# Substitutions in a nanobody against a bacterial thioredoxin domain-containing protein

Target, a bacterial thioredoxin domain-containing protein: MVRIDFFTKKDAEYSDYMRYIITNTLQEYGGEVTLNQIPENKATEEEISRYGIEVYPTIIVSGDNMDGFEKLEGMTRKADLINVMSMYDKK

Starting nanobody, numbered sequentially along the chain: QVQLQESGGGLVQAGGSLRLSCAASERLSDLFAVGWFRQAPGREREFLAQIDWGDGGAYYAESVKDRTTISRDNAKNTVYLEMNNLNADDTGIYFCAAVGVNGRHPGNPWDYWGQGTQVTVSS

Backbone model:
Amino acid sequence: MVRIDFFTKKDAEYSDYMRYIITNTLQEYGGEVTLNQIPENKATEEEISRYGIEVYPTIIVSGDNMDGFEKLEGMTRKADLINVMSMYDKK
Amino acid sequence: QVQLQESGGGLVQAGGSLRLSCAASERLSDLFAVGWFRQAPGREREFLAQIDWGDGGAYYAESVKDRTTISRDNAKNTVYLEMNNLNADDTGIYFCAAVGVNGRHPGNPWDYWGQGTQVTVSS
């Protein structure tokens, strides 16, 4: 099952567009997804270090019971998000 | 559970404006987005705009971007849609919807929907 963690920061450029890319992609994807939002002021130092969060917004895509993650930083296209989601929606 | 209730629909003259409200009955701080959709007779539901509940950033469908504003009032747990220069193609049922945050979405991320409010544009 696909997991999406959306790391956000107040007034970060492209955040509105990237939020739309997430909602629009999920609507067309149709599969089950876990969606989380982690504002900068709520992100733990462990999460930031683990994923190497340096740019906002950042989308982390992973899967339940799967190792690894894919990181999409800043402006991301719908096709890029769909592609990385497909890596984690098997089974 | 989030319950959404639209208001502000009705009959509008061509060239006029609409201002719709979407009141939430429960906490909205747990929402990823709130959006407005519409459905014209015989057509599929169409995305119009969405707004972030946190920072209030907005995104608009290109077809309505130049005449549409989505806004919010956090104290009232209310999201607004204003659209100007209406024409007959804007007739339809307008829906408020929300995407939950920190949860599972079994297919469509828009988990919560209002009942809709009718807007009719007379020529």

All structures and binding outcomes described here are computational predictions, not measurements.

## P106D

The first substitution, P106D, lies in the nanobody's CDR3, where Pro106 grazes the target's loop residues Gly30, Gly31 and Glu32. All told, the variant is predicted to bind more weakly than the starting design, which remains the current lead. Asp106 keeps only a faint contact with Gly31. Losing proline may loosen the loop, and the new carboxylate may be unwelcome near Glu32.

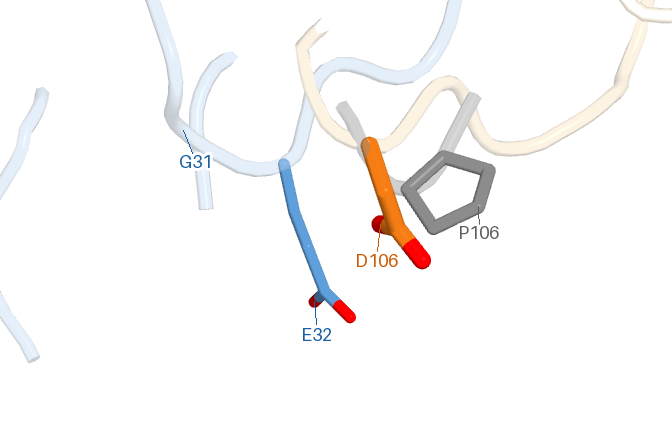
P106D beside target Gly31 and Glu32, with the old side chain gray, the new one orange and the target's residues blue. Here and below, any dashes link polar atoms that lie close in one sampled model; some don't hold up in repeat predictions, and the text doesn't count them.

## F32Y

F32Y adds a hydroxyl to Phe32 in CDR1. This residue packs against the target's strand residues Phe6, Leu35 and Gln37 and helix residues Arg19, Ile22 and Thr23, and its backbone hydrogen-bonds to Arg19. In the model, F32Y appears to compromise binding severely, and it is dropped. No reliable binding pose emerges. A ring so closely surrounded probably has little room for a hydroxyl, which is also costly to strip of water.

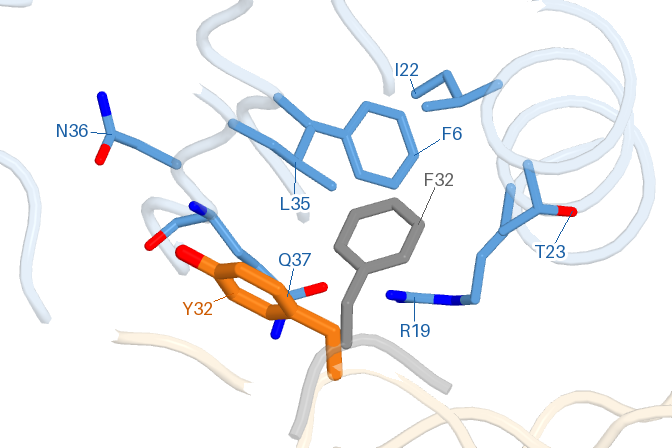
F32Y overlaid on the earlier design's pose, among target Phe6, Arg19, Ile22, Thr23, Leu35 and Gln37.

## D55E, A58G, G103D and N108L

This variant combines D55E and A58G in CDR2 with G103D and N108L in CDR3. In the current lead, Asp55 rests on target Lys10, the backbones of Ala58 and Gly103 hydrogen-bond to target Asp16 and Leu35 respectively, and Asn108 brushes target Gln27. The combination leaves predicted binding essentially unchanged and is not adopted.

The pose nevertheless shifts. Glu55 and Gly58 have no steady partners, Leu108 grazes target Val33, and Asp103 forms a salt bridge with target Lys42. The nanobody loses the salt bridge from Asp52 to Arg19 and the backbone pairing of Asn102 with Leu35, while its Gly54, Tyr59 and Arg104 gain hydrogen bonds to Asp16, Tyr17 and Gln37 respectively. Gains and losses seem to cancel.

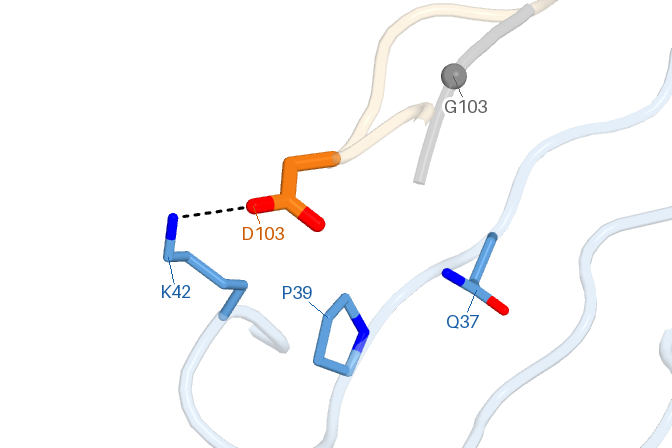
G103D near target Gln37, Pro39 and Lys42, with the old binder overlaid on the new pose.

## H105L

H105L alters a CDR3 residue that pairs backbone to backbone with target Val33 and packs against target Leu35. In this variant, the predicted interaction with the target is strengthened, and it becomes the current lead. Leu105 preserves the backbone bond and packs on both Val33 and Leu35, although the nanobody's Asp55 slips off Lys10. An aliphatic side chain probably suits this nonpolar strand surface better than a polar imidazole.

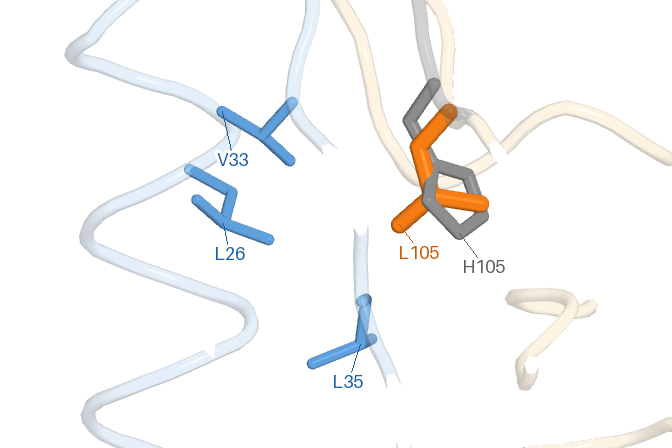
H105L beside target Leu26, Val33 and Leu35.

## P109N

P109N replaces the CDR3 proline that lies against Leu26 and Gln27 of the target's helix. All told, the variant is predicted to bind far more weakly, so Pro109 stays. Asn109 retains that packing and hydrogen-bonds to the backbone of Thr23 and Gln27, while the nanobody's Trp110 gains contact with Gln27. However, its Asn102 and Gly103 lose their hydrogen bonds to target Gln37 and Leu35. New polar contacts on the helix apparently cannot repay a weaker grip on the strand.

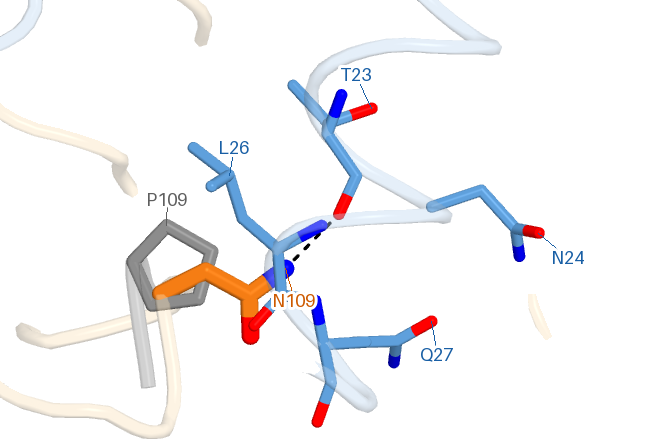
P109N beside target Thr23, Asn24, Leu26 and Gln27.

## F32Y, A33Y, Q50L and D52E

F32Y returns alongside A33Y in CDR1 and Q50L and D52E in CDR2. Phe32 sits between the target's helix and strands, and Ala33 grazes target Thr23. Gln50 packs on Tyr20 and Thr23 and hydrogen-bonds to the latter, while Asp52 forms a salt bridge with Arg19. By the calculation, the set appears to compromise binding badly, and it is discarded. No dependable pose is found. F32Y could account for this alone, so little can be concluded about the others.

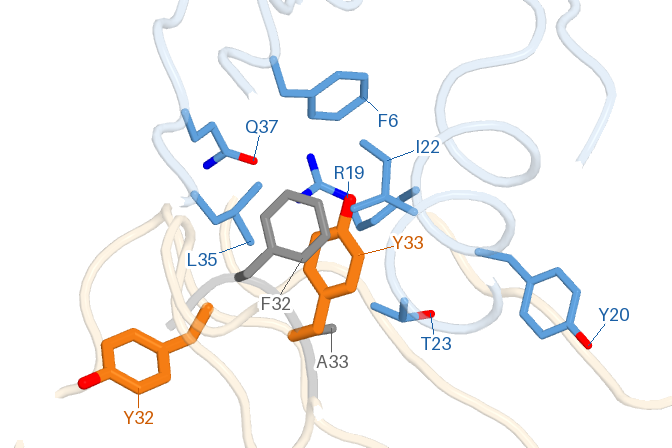
F32Y and A33Y overlaid on the earlier design's pose, near target Phe6, Arg19, Tyr20, Ile22, Thr23 and Leu35.

## G57S, G100K, G103P and N108K

The next variant carries G57S in CDR2 and G100K, G103P and N108K in CDR3. Gly57, Gly100 and Asn108 lightly touch target Asp16, Leu35 and Gln27 respectively, and Gly103 pairs with the backbone of Leu35. These substitutions greatly weaken predicted binding and are not kept. The model settles on no pose. Proline lacks an amide hydrogen and restricts the backbone, so it may disturb the strand pairing, but the lysines or the serine could also contribute.

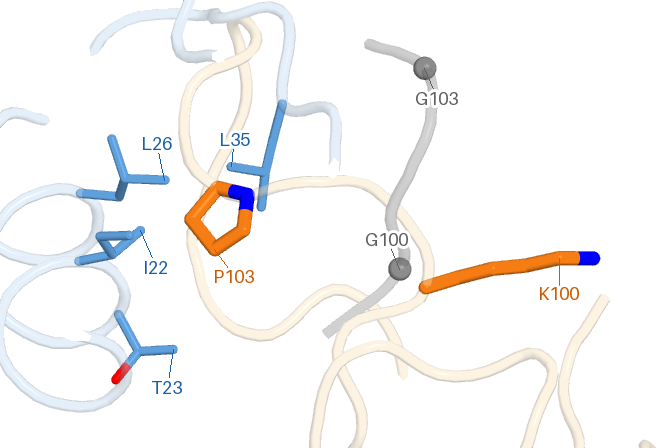
G103P and G100K overlaid on the earlier design's pose, near target Ile22, Thr23, Leu26 and Leu35.

## F32D, Y59I, V101Q and N102Y

F32D, Y59I, V101Q and N102Y span all three CDRs. Besides Phe32 in its pocket, they replace Tyr59, which packs on target Tyr17 and Tyr20; Val101, which lies along target Leu35, Asn36 and Gln37; and Asn102, which hydrogen-bonds to the backbone of Leu35 and Gln37. In this variant, the modelled interaction is sharply weakened, and the current lead stands. No credible pose remains. A carboxylate in the largely nonpolar Phe32 pocket is a plausible cause, though its effect is not isolated.

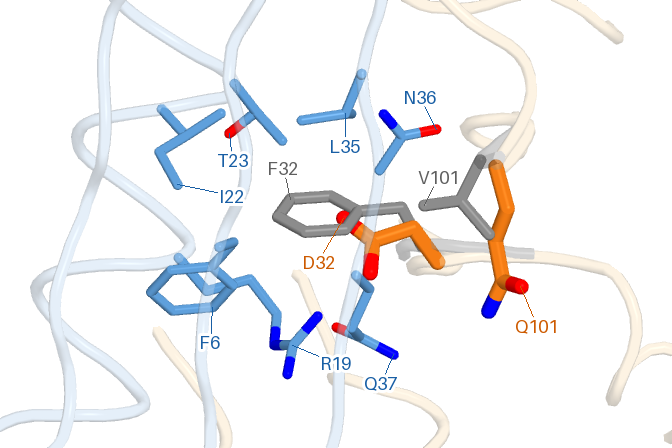
F32D and V101Q overlaid on the earlier design's pose, near target Phe6, Arg19, Ile22, Leu35, Asn36 and Gln37.

## Q50N

Q50N removes a methylene from the CDR2 glutamine that packs on target Tyr20 and Thr23 and hydrogen-bonds to Thr23. All told, the variant is expected to bind much more weakly and is set aside. It yields no trustworthy pose. Since the amide group is retained, reach is the likely issue: asparagine may be too short both to cover Tyr20 and to meet Thr23.

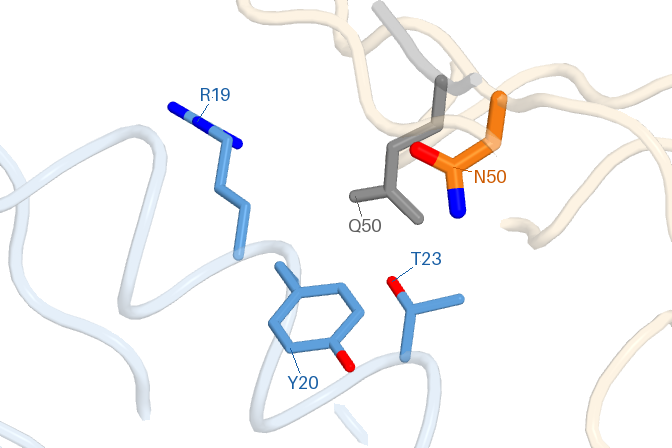
Q50N beside target Arg19, Tyr20 and Thr23.

## F32R

F32R puts a long, charged side chain where the nanobody's phenyl ring meets target Phe6, Ile22, Leu35 and their neighbors. In the prediction, F32R appears to compromise binding heavily, and Phe32 is retained. The complex has no well-defined pose. Arginine would bring positive charge into nonpolar surroundings and close to target Arg19. As with tyrosine, the pocket seems to resist a polar group.

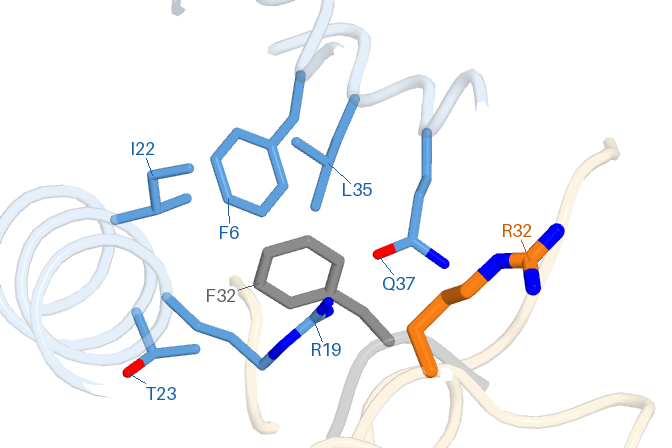
F32R overlaid on the earlier design's pose, among target Phe6, Arg19, Ile22, Thr23, Leu35 and Gln37.

## D52W, A58H, Y59L and R104W

Here D52W, A58H and Y59L in CDR2 accompany R104W in CDR3. Asp52 pairs with target Arg19, Ala58 skims Asp16, Tyr59 packs on Tyr17 and Tyr20, and Arg104 rests on Met1. Together the substitutions weaken predicted binding drastically, and none is carried forward. No convincing pose is obtained. Removing a salt bridge and an aromatic contact while adding bulky rings offers several possible causes, which this variant cannot separate.

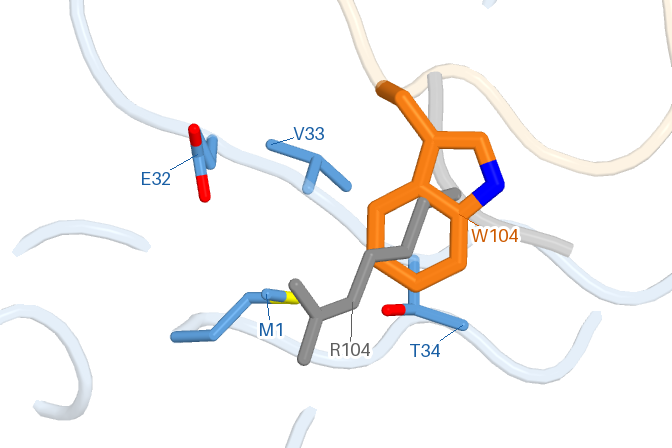
R104W beside target Met1, Glu32, Val33 and Thr34.

## D52Y

D52Y changes only the CDR2 aspartate that packs against target Arg19 and forms a salt bridge with it. In this variant, the computed interaction is greatly weakened, so Asp52 stays. Tyr52 still packs on Arg19 and reaches target Gln37 with a hydrogen bond, and the nanobody's Trp110 gains contact with Gln27. The salt bridge is gone, however, as is the bond from the backbone of Phe32 to Arg19. The small carboxylate probably both offsets Arg19's charge and holds it in place for CDR1.

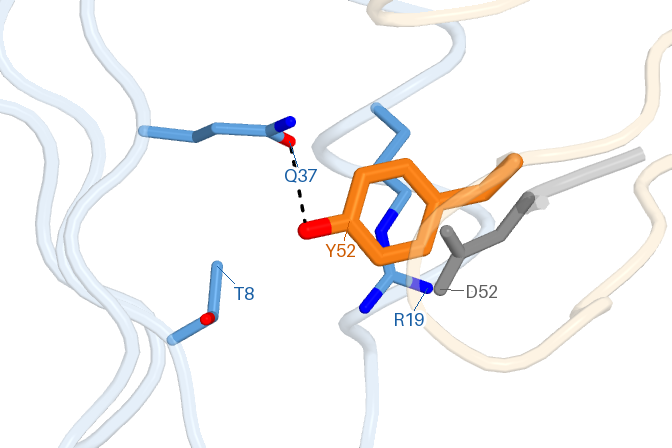
D52Y beside target Thr8, Arg19 and Gln37.

## L105V

L105V shortens the CDR3 leucine that packs on target Val33 and Leu35 and pairs with the backbone of Val33. All told, the variant is predicted to bind more strongly, and it becomes the current lead. Val105 keeps the backbone bond and the Leu35 contact but no longer packs on Val33, while neighboring Arg104 settles against target Glu32. The contacts do not clearly explain the gain; valine's preference for an extended backbone may help the strand pairing.

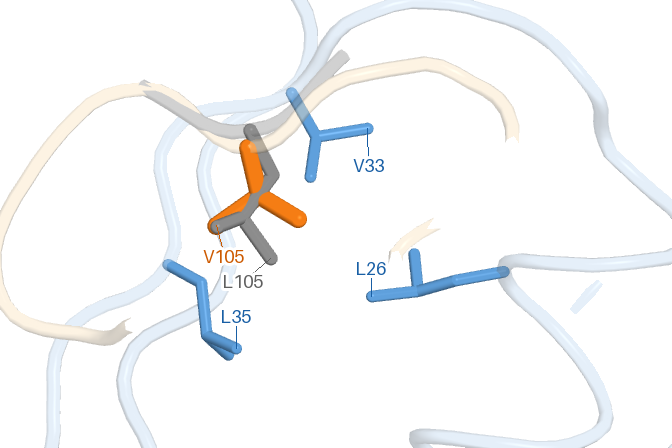
L105V beside target Leu26, Val33 and Leu35.

## G54A, V105L, P109I and D111Q

This variant joins G54A in CDR2 with V105L, P109I and D111Q in CDR3. Gly54 and Asp111 have no steady contact with the target, Val105 lies against its strand at Val33 and Leu35, and Pro109 packs on its Leu26 and Gln27. In the model, the combination appears to boost binding, and all four substitutions enter the current lead.

Ile109 packs on Thr23 as well as Leu26 and Gln27, and its backbone hydrogen-bonds to Gln27. The nanobody's Asn108 also bonds to Gln27, while its Trp110 leaves Thr23. Leu105 makes the same contacts as valine, and Ala54 and Gln111 remain without partners. Isoleucine is a plausible source of the gain, offering a nonpolar surface and the amide hydrogen that proline lacks, but no variant tests it alone.

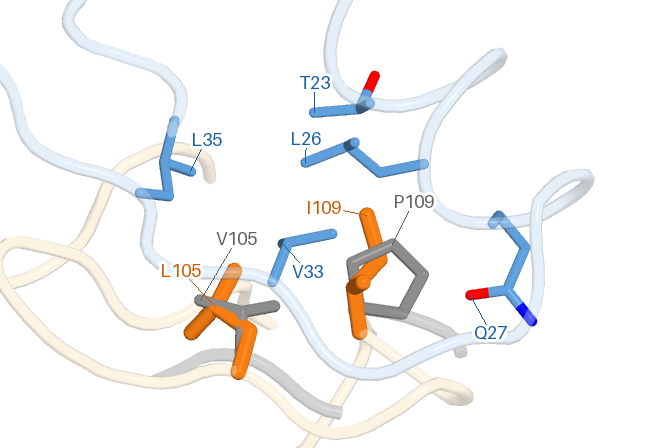
V105L and P109I beside target Thr23, Leu26, Gln27, Val33 and Leu35.

## Y59F

Y59F removes the hydroxyl from the CDR2 tyrosine that now packs on target Asp16, Tyr17 and Tyr20. The substitution leaves predicted binding about the same, and Tyr59 is kept. Phe59 loses the Asp16 contact but stays against both target tyrosines, suggesting that the ring does most of the work.

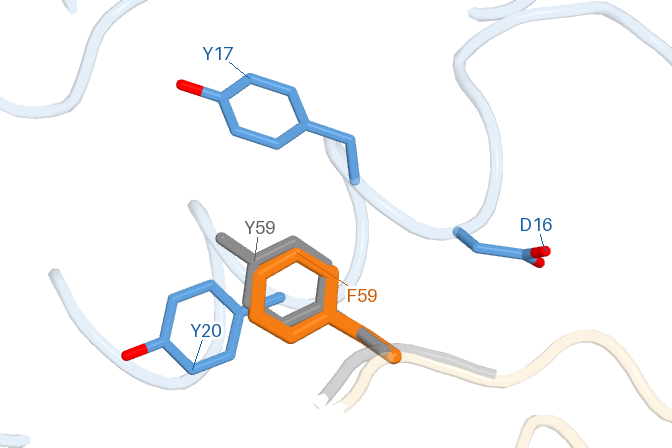
Y59F beside target Asp16, Tyr17 and Tyr20.

## D55H

D55H alters a CDR2 residue that now only brushes Lys10 in a target loop. In this variant, the predicted interaction is preserved, and the current lead is unchanged. His55 packs on Lys10, while the nanobody's Asp52 comes near the like-charged target Asp16. These effects may offset each other, or both may be minor.

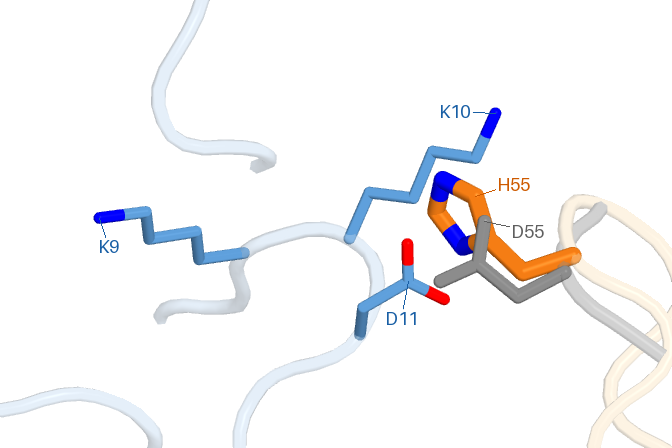
D55H beside target Lys9, Lys10 and Asp11.

## F32I, D55A, A58H and P106F

F32I in CDR1 is combined with D55A and A58H in CDR2 and P106F in CDR3. Phe32 is closely packed between helix and strands, whereas Asp55 only grazes target Lys10, Ala58 grazes Asp16, and Pro106 grazes Gly31 and Glu32. All told, the variant is predicted to bind far more weakly and is rejected. It has no reliable pose. Isoleucine, though nonpolar, may fill the pocket less well than a flat ring, but the other substitutions could share responsibility.

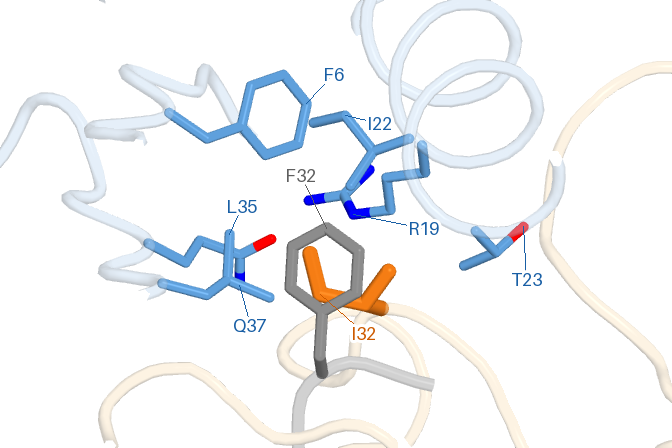
F32I among target Phe6, Arg19, Ile22, Thr23, Leu35 and Gln37.

## D55L

D55L places a nonpolar side chain where the nanobody's Asp55 skims target Lys10. By the calculation, D55L appears to be neutral and is not adopted. Like histidine, Leu55 packs on Lys10, and Asp52 again approaches target Asp16. Such similar results from different chemistries suggest that this position contributes little.

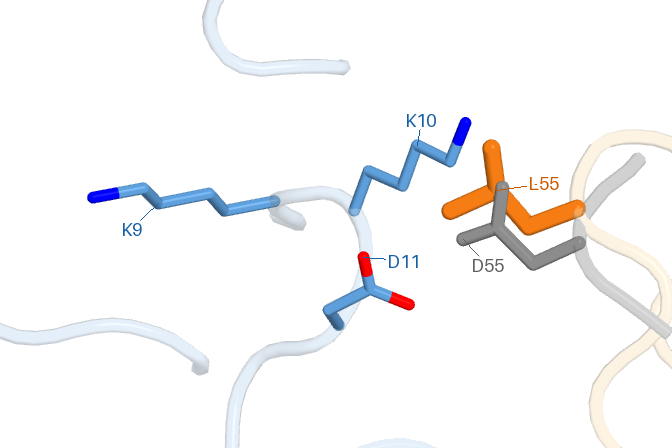
D55L beside target Lys9, Lys10 and Asp11.

## F32Y in the current lead

F32Y is now tested alongside the accumulated substitutions, with Phe32 still enclosed by target Phe6, Arg19, Ile22, Thr23, Leu35 and Gln37. It greatly weakens predicted binding and is not kept. This time a pose is resolved, in which Tyr32 has the same neighbors and hydrogen-bonds through its side chain to the backbone of Arg19. The original bond from the nanobody's backbone to Arg19 is absent, and Trp110 leaves Gln27. The nanobody's Asp55 gains a salt bridge with Arg19 but approaches target Asp16. Even with a partner, the buried hydroxyl seems to cost more than it returns.

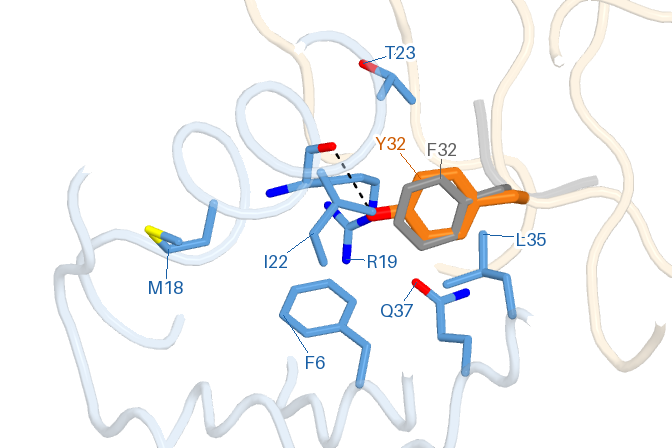
F32Y among target Phe6, Met18, Arg19, Ile22, Thr23, Leu35 and Gln37.

## The final design

The best design overall differs from the start by G54A, H105L, P109I and D111Q. It is predicted to bind far better than the starting nanobody, and its interface is modelled with confidence.

Final sequence: QVQLQESGGGLVQAGGSLRLSCAASERLSDLFAVGWFRQAPGREREFLAQIDWADGGAYYAESVKDRTTISRDNAKNTVYLEMNNLNADDTGIYFCAAVGVNGRLPGNIWQYWGQGTQVTVSS

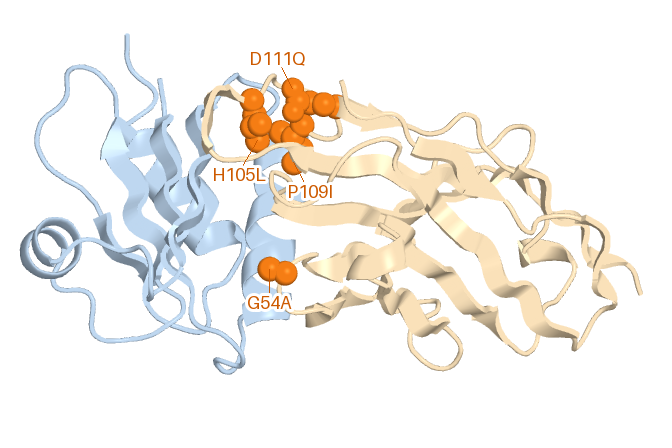
The final complex, with the target pale blue, the nanobody pale orange and the side chains that differ from the start as orange spheres.

## What the target wants from a binder

The predictions favor phenylalanine at nanobody position 32, in the pocket between the target's helix and strands. Tyrosine and arginine are each strongly disfavored there, and variants containing aspartate or isoleucine also fare badly. Along the helix, the models favor Asp52 for its salt bridge with target Arg19 and Gln50 for its reach to Thr23. An aromatic ring at 59, either tyrosine or phenylalanine, covers target Tyr17 and Tyr20, with framework Phe47 also resting on Tyr20.

In CDR3, the favored arrangement runs along the target's strand, with Val101 packed against it and the backbones of Asn102, Gly103 and residue 105 paired with target Leu35 and Val33. Position 105 prefers an aliphatic side chain, with valine ahead of leucine in the direct comparison and leucine ahead of histidine. Position 109 appears to suit a nonpolar residue against target Leu26 and Gln27, such as the final design's isoleucine, while position 55 tolerates varied chemistry.

The predictions argue against polar groups in the Phe32 pocket, a shorter side chain at 50, aspartate at 106 and asparagine at 109. They also caution against judging a substitution by its new hydrogen bonds, which can come at the expense of the Arg19 salt bridge or the strand pairing.